# Side-chain swaps in a minibinder against a diphthamide synthase domain

The target is a diphthamide synthase domain-containing protein from Methanomicrobiales, possibly one domain of a longer chain. The binder is a 63-residue miniprotein.

Target sequence: MRIGALISGGKDSLYAAWRMIQTGHEISCFITIQSRNPESYMFHTPNIGLTRLQAEAAGIPLVVQETDGLEEKELYDLTVAIQRGAREYGLEGIVTGAIQSVYQASRIERICHLENLWCFSPLWLCDQEQYLSSLITDGFEVIIAGVFAEPLDETWLGIPLDLSFLERMKKINKKYHVSLAGEGGEYESFVCNAPFFKKRITIMDAETWFLHGAGGYVITQAELV

Starting binder: MIREFEIEVDGKKLIASYDDDDEEKMLSITIEQSMAEKLEKIAEKFKERGFNNATIYIEPPRR

Folding the sequences together gives this model.
Amino acid sequence: MRIGALISGGKDSLYAAWRMIQTGHEISCFITIQSRNPESYMFHTPNIGLTRLQAEAAGIPLVVQETDGLEEKELYDLTVAIQRGAREYGLEGIVTGAIQSVYQASRIERICHLENLWCFSPLWLCDQEQYLSSLITDGFEVIIAGVFAEPLDETWLGIPLDLSFLERMKKINKKYHVSLAGEGGEYESFVCNAPFFKKRITIMDAETWFLHGAGGYVITQAELV
Amino acid sequence: MIREFEIEVDGKKLIASYDDDDEEKMLSITIEQSMAEKLEKIAEKFKERGFNNATIYIEPPRR
């Protein structure tokens, strides 16, 4: 099938796309929603503009849909983005990185149904330890781009999501009930490389911030190699 | 009320479901990774029952 991948720049969406490639399907485009609201800078993901580099790294076309961050308009803008992708690239389905958020998953599923598109959720209710282990062994290169829950602090920003990270997160999960995969919004990630990337994203410059228990790793310059 | 029906693809029986109380009748199925390679055959079976799309949950590969 020709499939559009809903991507945020993080590990879940890109690994979900990889799962579809492994089953012999084509990812014909990436689809990204970006907020244009400057008043919501704090709610803007720090690296959403770098999904253009991820698309180029993968050699996959990108559909970008802007939104103003209002919930009702966001669903409309997501619908428009999916319609644009389906029309331009002949999409037969959509893949999402949803793991356990019924709210997010059900909205995407309904849009796909109404647009007569198949909806794929290859990470739904996965074992998160097994998922993260597979992510690492499949050759994904991932960094921590945001932290939003105790006990995660600035020392986690910019570190690789590797086996050492997984072991540290298992201890935190046991003590603080922070999700291993960050599904509760506890941390954000950014994918620098994946098995289907033709080039790697190399971070040339970044800035960190950390205030009141939340922080970000803002990539200010990156290159494809 | 949840309604179920069976399809068969390459000798494997699969169970699809939808909520009959929902106006939209959104179909869903959970399949293993090896069946995800045969989605076009699954789609043909669903079309025979009047369903033009579905939500597909894919079990992780066994390791």
């Amino acid at each position: 099938m020709r499939i559009g991948a809903l991507i945020s720049g993080g590990k879940d969406s890109l690994y979900a796309a990889w799962r579809m490639i492994q089953t012999g399907h084509e990812i014909s485009c990436f689809i990204t929603i970006q907020s244009r609201n400057p008043e919501s800078y704090m709610f803007h993901t720090p690296n959403i503009g770098l999904t253009r580099l991820q698309a180029e790294a993968a050699g996959i076309p990108l559909v970008v849909q802007e939104t103003d961050g209002l919930e009702e308009k966001e669903l409309y803008d997501l619908t428009v983005a999916i319609q644009r992708g389906a029309r331009e690239y002949g999409l037969e389905g959509i893949v999402t990185g949803a793991i356990q958020s019924v709210y997010q998953a059900s909205r995407i599923e309904r849009i796909c149904h109404l647009e007569n598109l198949w909806c794929f959720s290859p990470l739904w209710l996965c074992d998160q330890e097994q998922y993260l282990s597979s992510l690492i062994t499949d050759g994904f290169e991932v960094i921590i781009a945001g932290v939003f829950a105790e006990p995660l602090d600035e020392t986690w920003l910019g570190i690789p999501l590797d086996l050492s990270f997984l072991e540290r997160m298992k201890k935190i999960n046991k003590k603080y009930h922070v999700s291993l995969a960050g599904e509760g919004g506890e941390y954000e990630s950014f994918v620098c490389n994946a098995p289907f990337f033709k080039k790697r994203i190399t971070i040339m410059d970044a800035e960190t911030w950390f205030l009141h228990g939340a922080g970000g790793y803002v990539i200010t310059q990156a290159e494809l190699v | 009320m949840i309604r179920e029906f069976e399809i068969e693809v390459d000798g494997k029986k699969l169970i699809a479901s939808y909520d009959d109380d929902d106006e939209e009748k959104m179909l869903s199925i959970t399949i293993e990774q090896s069946m995800a390679e045969k989605l076009e055959k699954i789609a043909e079976k669903f079309k025979e029952r009047g369903f033009n799309n579905a939500t597909i949950y894919i079990e992780p590969p066994r390791r």

The site centers on an exposed target strand running from Trp118 to Ser121. On one side lie Met1, His25 and a helix carrying Arg19, Met20 and Thr23. On the other lie Asn116 and a helix carrying Glu109, Arg110 and His113. The binder pairs its fourth strand with the target strand and sets its first helix and several loops around it.

Every structure and every effect on binding here is computed, with no experiment behind it. Each design is compared with the parent sequence, meaning the best one so far.

## M26Q and E37R

With these two loop swaps, the design scores level with the parent sequence, and neither is kept. Binder Met26 packs against target Glu109, Arg110 and His113. Glutamine gives up the Glu109 contact but hydrogen bonds to Arg110. Binder Arg37 rests on target Thr23, as the glutamate does, and adds a hydrogen bond to the target's Gln22 backbone. The new polar contacts bring no net gain, perhaps because water already serves these groups well.

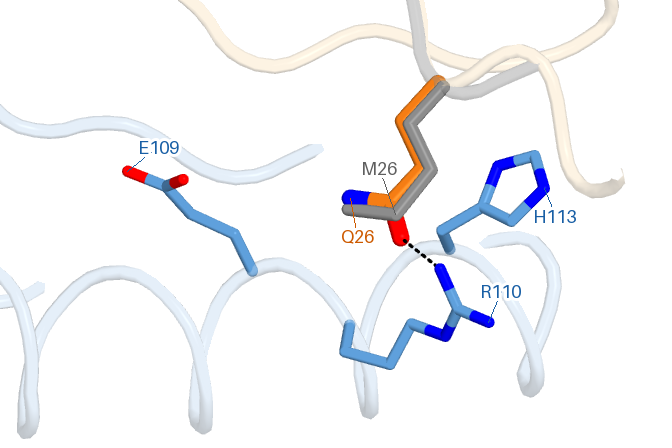
M26Q beside target Glu109, Arg110 and His113, with the old side chain in gray, the new one in orange and target residues in blue. In every panel, a dashed line is a polar contact in that particular model; the text counts only contacts that most of the models share.

## A43R

A43R scores far below the parent sequence. Binder Ala43, in the first helix, sits against target Trp118. With arginine there, no reliable bound arrangement emerges, so there are no new contacts to read. A long, charged side chain probably fits poorly where a methyl group meets the ring. Alanine stays.

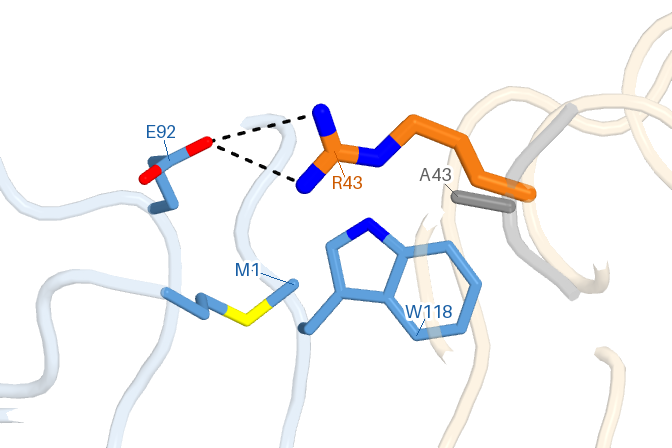
A43R with target Met1, Glu92 and Trp118.

## A54L

This swap is predicted to weaken binding sharply and is dropped. Binder Ala54, just before the fourth strand, touches target Trp118 and makes a backbone hydrogen bond with target Cys119. Leucine keeps both, so the contacts alone do not explain the drop. One possibility is that its bulk strains the close approach of the two backbones.

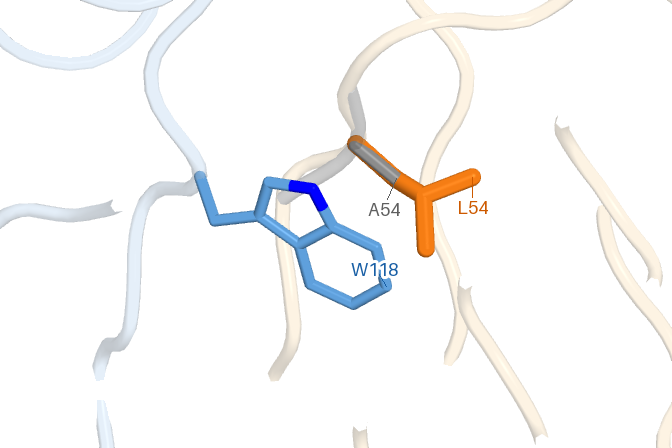
A54L next to target Trp118.

## I56T and P61Y

Together these score below the parent sequence, which stays in place. Binder Ile56 packs against target Trp118 and Phe120 while its backbone pairs with Cys119 and Ser121. Threonine preserves the pairing and the Phe120 contact but loses Trp118. In the binder's tail, proline and tyrosine at 61 both only graze the target. A smaller, more polar residue on the aromatic patch is the likelier cause, though the swaps are not tested separately.

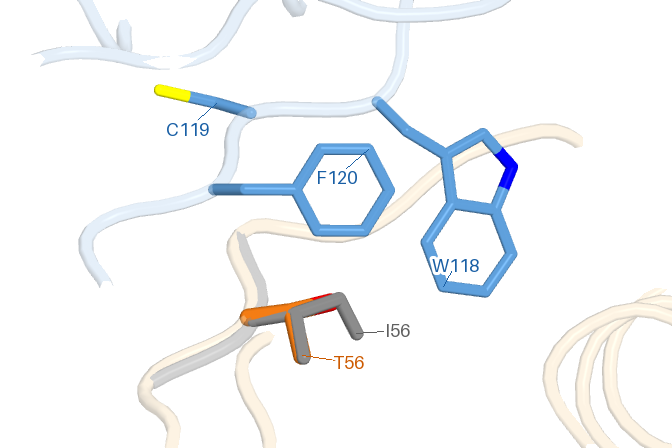
I56T with target Trp118, Cys119 and Phe120.

## E37H and N53Y

The design carrying this pair scores far below the parent sequence and is discarded. Binder Asn53 hydrogen bonds to the backbone and side chain of target His113 and to Asn116. Tyrosine lies against target Asn116, Leu117 and Trp118 and bonds to the Asn116 backbone, but lets go of His113. Binder His37, meanwhile, hardly reaches target Thr23. I suspect the loss of the compact amide, which can both donate and accept hydrogen bonds, but either swap could contribute.

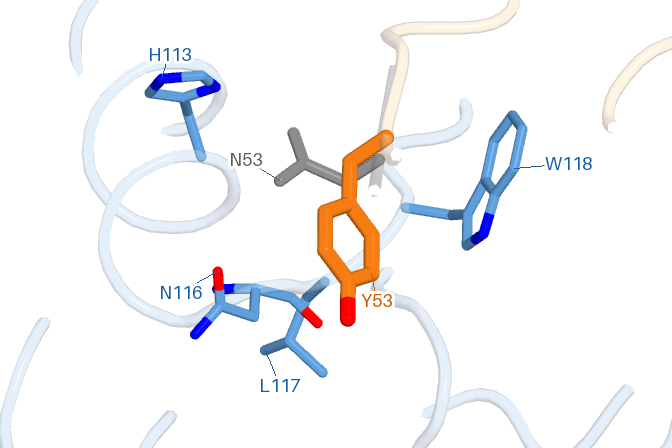
N53Y among target His113, Asn116, Leu117 and Trp118.

## L39Y and R63Y

These two tyrosines are predicted to weaken binding greatly, and neither is carried forward. Binder Leu39, in the first helix, nestles among target Met1, His25 and Phe120. Tyrosine gains a hydrogen bond to the Met1 backbone but no longer touches Phe120. At the binder's C-terminus, replacing Arg63 keeps a hydrogen bond to target Ser134 and removes a salt bridge with Asp138. Poorer nonpolar packing, the missing charge pair or both could be responsible.

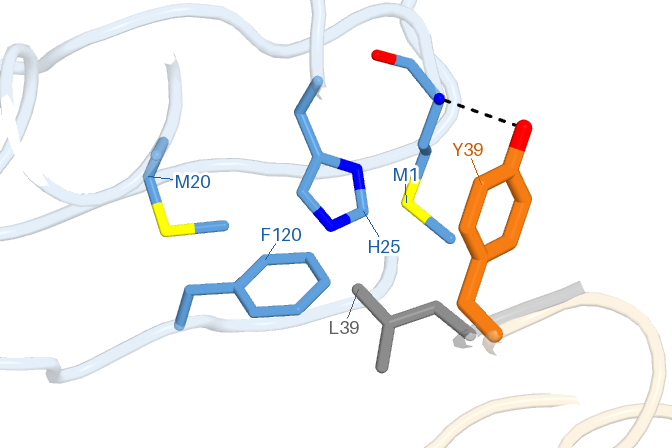
L39Y with target Met1, Met20, His25 and Phe120.

## E37Q and N52L

Here the score is essentially unchanged, and so is the parent sequence. Binder Gln37 leans on target Thr23 just as glutamate does, suggesting that the negative charge matters little. Binder position 52 only brushes target Asn116 and Trp118 as either asparagine or leucine, so the added hydrophobic surface has little to cover.

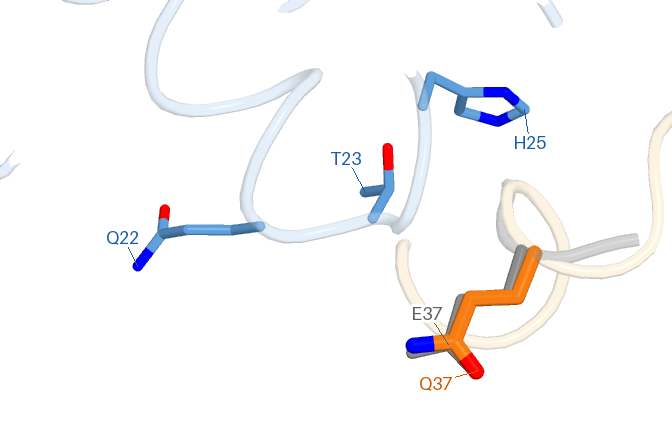
E37Q near target Gln22, Thr23 and His25.

## E24F

E24F scores below the parent sequence and is left behind. Binder Glu24, in a loop, packs on target His113 and hydrogen bonds to it through the backbone. Phenylalanine keeps these contacts and spreads onto target Arg110 and Leu114. Nearby, binder Asn53 trades its hydrogen bond with target Asn116 for bonds to the Cys112 and Leu117 backbones. That rearrangement, or the removal of an acid near Arg110, may outweigh the extra packing.

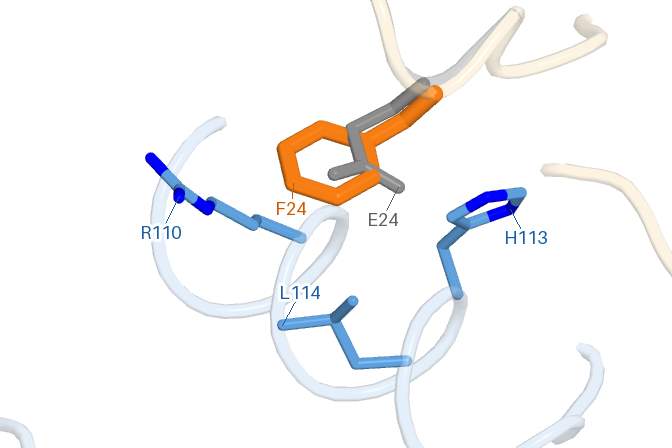
E24F against target Arg110, His113 and Leu114.

## Q33E and E37L

The predicted effect of this pair is weaker binding, so it is set aside. Binder Gln33, in a loop, hydrogen bonds to target Arg19 and packs on Thr23. Glutamate forms a salt bridge with Arg19 but leaves Thr23, and the backbone of binder Glu59 loses its bond to Arg19. Binder Leu37 keeps that position's Thr23 contact. Pairing charges costs both groups some of their water, which may be why the salt bridge does not carry the design.

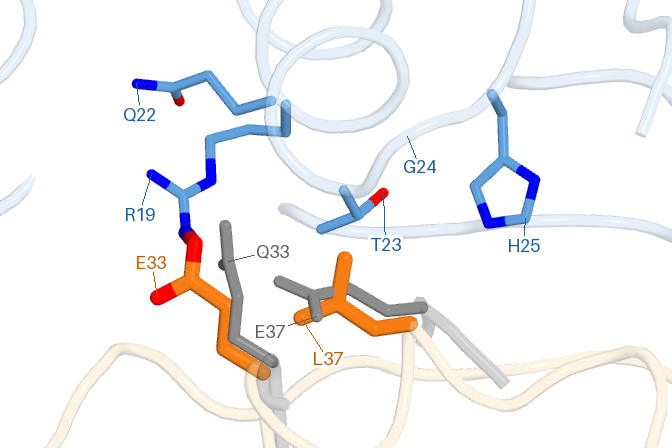
Q33E and E37L with target Arg19, Gln22, Thr23, Gly24 and His25.

## A54R

Arginine at binder position 54 scores far below the parent sequence and is not kept. Alanine's contacts with target Trp118 and Cys119 give way to a complex too uncertain to interpret. Since leucine and arginine both fare badly despite very different chemistry, size looks like the shared problem.

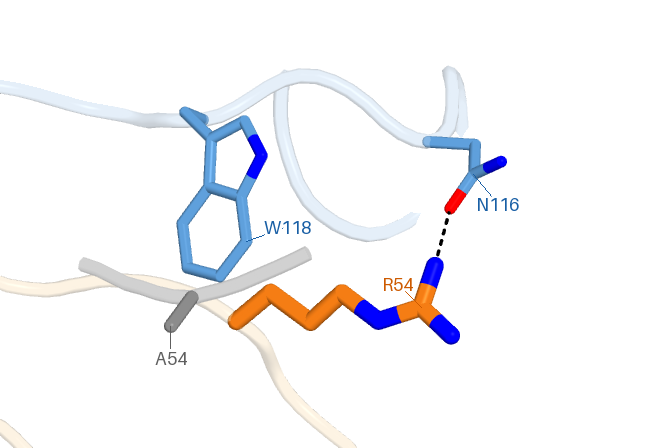
A54R beside target Asn116 and Trp118.

## T55D

T55D leaves predicted binding about where it was, and threonine stays. Binder Thr55, in the fourth strand, touches target Glu109 and Cys119. Aspartate loses the Cys119 contact and puts a negative charge close to Glu109, which would ordinarily be unfavorable. Binder Asn53 picks up packing on target Leu117 and Trp118 and may compensate, but the contacts do not settle why the like charges are tolerated.

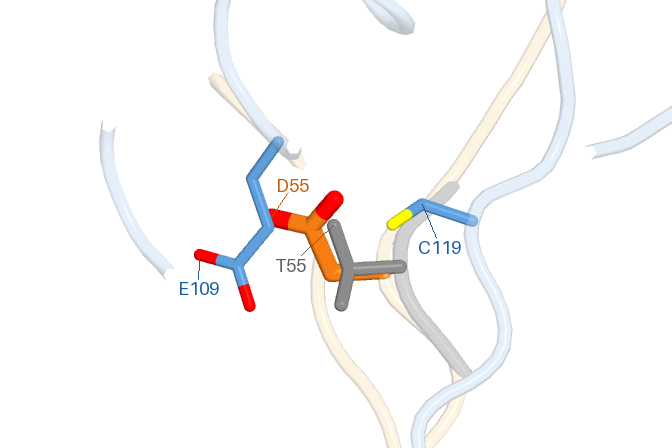
T55D with target Glu109 and Cys119.

## A54G

This design scores above the parent sequence and takes its place. Binder Gly54 gives up alanine's packing on target Trp118 while holding the backbone hydrogen bond to Cys119. Elsewhere, binder Glu40 now touches target Met1, and binder Asn53 packs on target His113. Taken with the leucine and arginine results, this suggests that even a methyl group crowds the spot. Glycine may let the binder settle closer, or allow a more comfortable backbone conformation entering the strand.

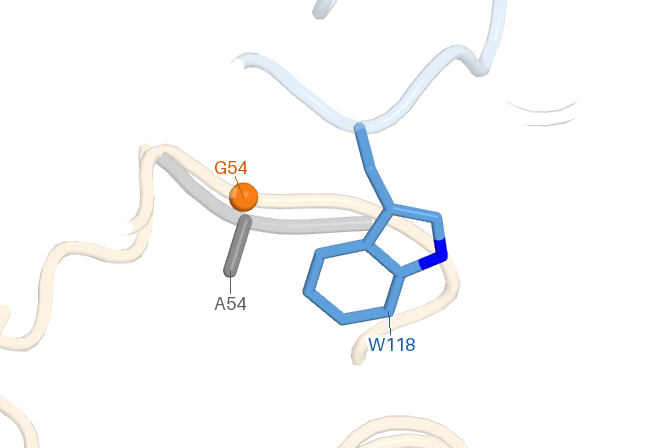
A54G next to target Trp118.

## Q33F and F46L

Added to A54G, these swaps are predicted to strengthen binding, and both join the parent sequence. Binder Phe33 replaces glutamine's hydrogen bond to target Arg19 with packing on that residue, and still covers Thr23. An aromatic ring suits arginine's flat, charged head and hydrocarbon stem. In the first helix, binder Leu46 keeps phenylalanine's contact with target Trp118 using less bulk.

Binder Ile58 also gains a backbone hydrogen bond with target Ser121, while binder Glu59 loses its bond to target Arg19. Because the swaps arrive together, neither can take the credit alone.

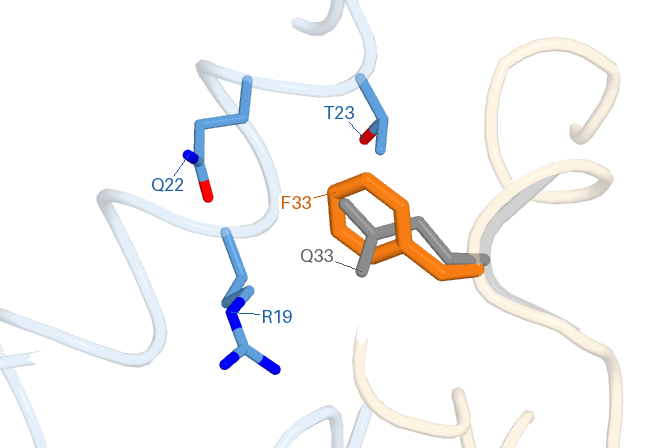
Q33F with target Arg19, Gln22 and Thr23.

## L39S and A43M

This pair in the binder's first helix scores below the new parent sequence and is dropped. Binder Ser39 hydrogen bonds to target His25 but abandons leucine's packing on Met1, His25 and Phe120. Binder Met43 extends beyond alanine's contact with target Trp118 to reach Met1 and Phe120, while binder Glu40 loses its hold on Met1. Methionine seems to cover some of the vacated surface without making up for leucine, though it could also be a burden itself.

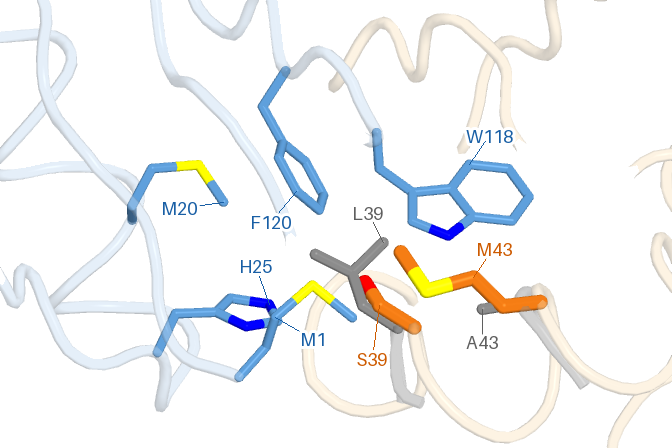
L39S and A43M among target Met1, Met20, His25, Trp118 and Phe120.

## N53L and T55M

A large weakening of binding is predicted for these swaps, and neither is kept. Binder Leu53 still touches target His113 and Asn116 but cannot make asparagine's side-chain hydrogen bonds. Binder Met55 meets target Glu109 and Cys119, like threonine. Further along, binder Tyr57 loses its bond to target Glu109, and binder Ile58 its bond to target Ser121. Both designs that replace Asn53 fall steeply, which points to its polar network, although each includes a second swap.

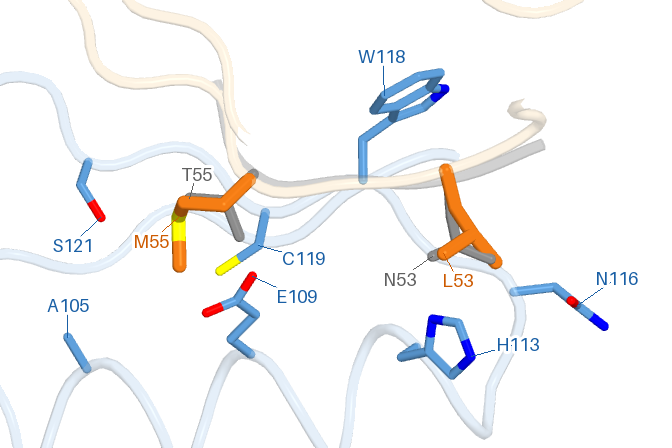
N53L and T55M with target Ala105, Glu109, His113, Asn116, Trp118, Cys119 and Ser121.

## E37R and N52K

With these two positive charges, the design scores about the same as the parent sequence, which is retained. Binder Glu37 by now only skims target Thr23 and His25, and arginine restores packing on Thr23. Binder Lys52 stays as marginal to target Asn116 and Trp118 as asparagine is. Both positions appear peripheral enough to accept a change of charge.

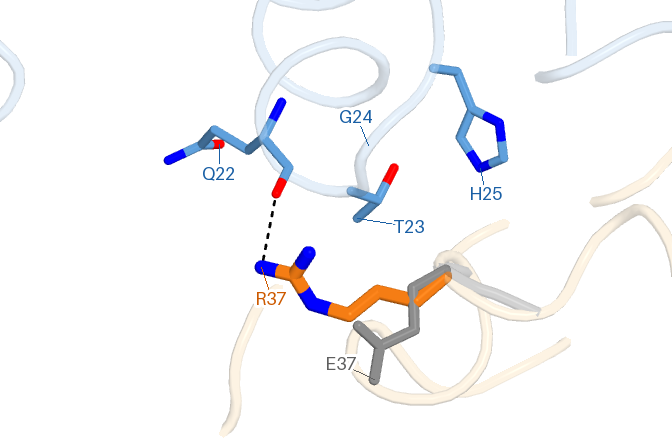
E37R near target Gln22, Thr23, Gly24 and His25.

## Y57H

Y57H makes no appreciable difference to predicted binding, and tyrosine stays. Binder Tyr57, in the fourth strand, hydrogen bonds to target Glu109 and packs on Ser121 and Trp124. Histidine keeps only the Trp124 contact, and the backbone bond from binder Ile58 to target Ser121 also disappears. A ring against Trp124 may be enough here, with the lost hydrogen bonds contributing little.

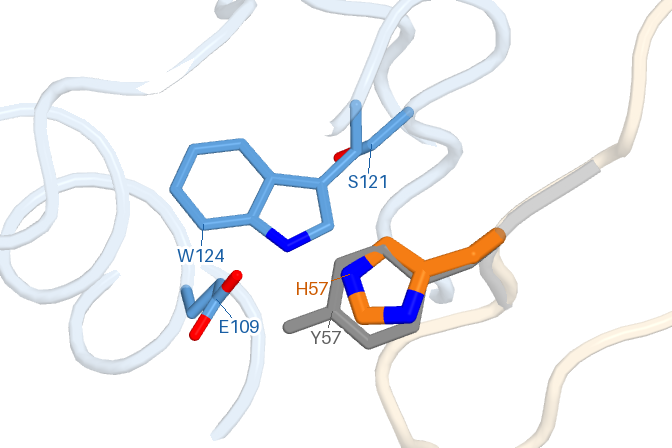
Y57H with target Glu109, Ser121 and Trp124.

## The resulting sequence and what the target favors

The best design carries Q33F, F46L and A54G. It scores far above the starting binder, and its interface is modeled with confidence.

Final binder: MIREFEIEVDGKKLIASYDDDDEEKMLSITIEFSMAEKLEKIAEKLKERGFNNGTIYIEPPRR

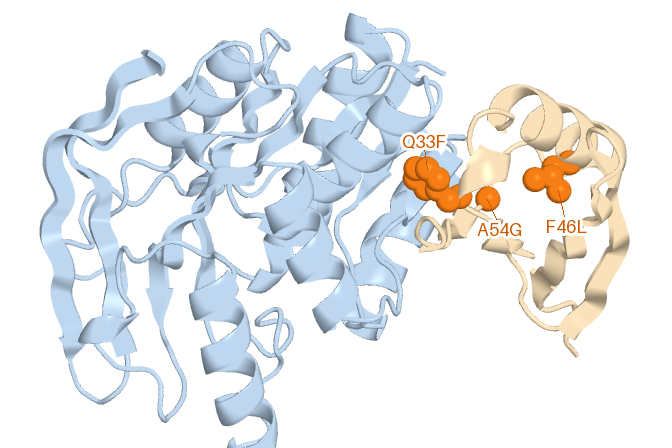
The whole final complex, with the target in pale blue, the binder in pale orange and the side chains that differ from the start as orange spheres.

The predictions favor a binder that pairs its backbone closely with target Cys119 and Ser121. The clearest preference is at binder position 54, where glycine does best and leucine or arginine is very costly. Beside it, they favor keeping Asn53 for its hydrogen bonds to target His113 and Asn116, and Glu24 over an aromatic ring near target Arg110.

Over target Met1, Trp118 and Phe120, the favored surface is nonpolar and modest in size: binder Leu39, Ala43, Leu46 and Ile56. Arginine at 43 is strongly disfavored, and designs with polar replacements at 39 or 56 also score lower, though always with a second swap. Binder Phe33 over target Arg19 and Thr23 is favored in combination with Leu46.

Binder positions 26, 37, 52, 55 and 57 each tolerate at least one replacement with little predicted change. Across this site, an extra hydrogen bond or salt bridge is no assurance of a gain, and the predictions favor leaving room for the two backbones to meet.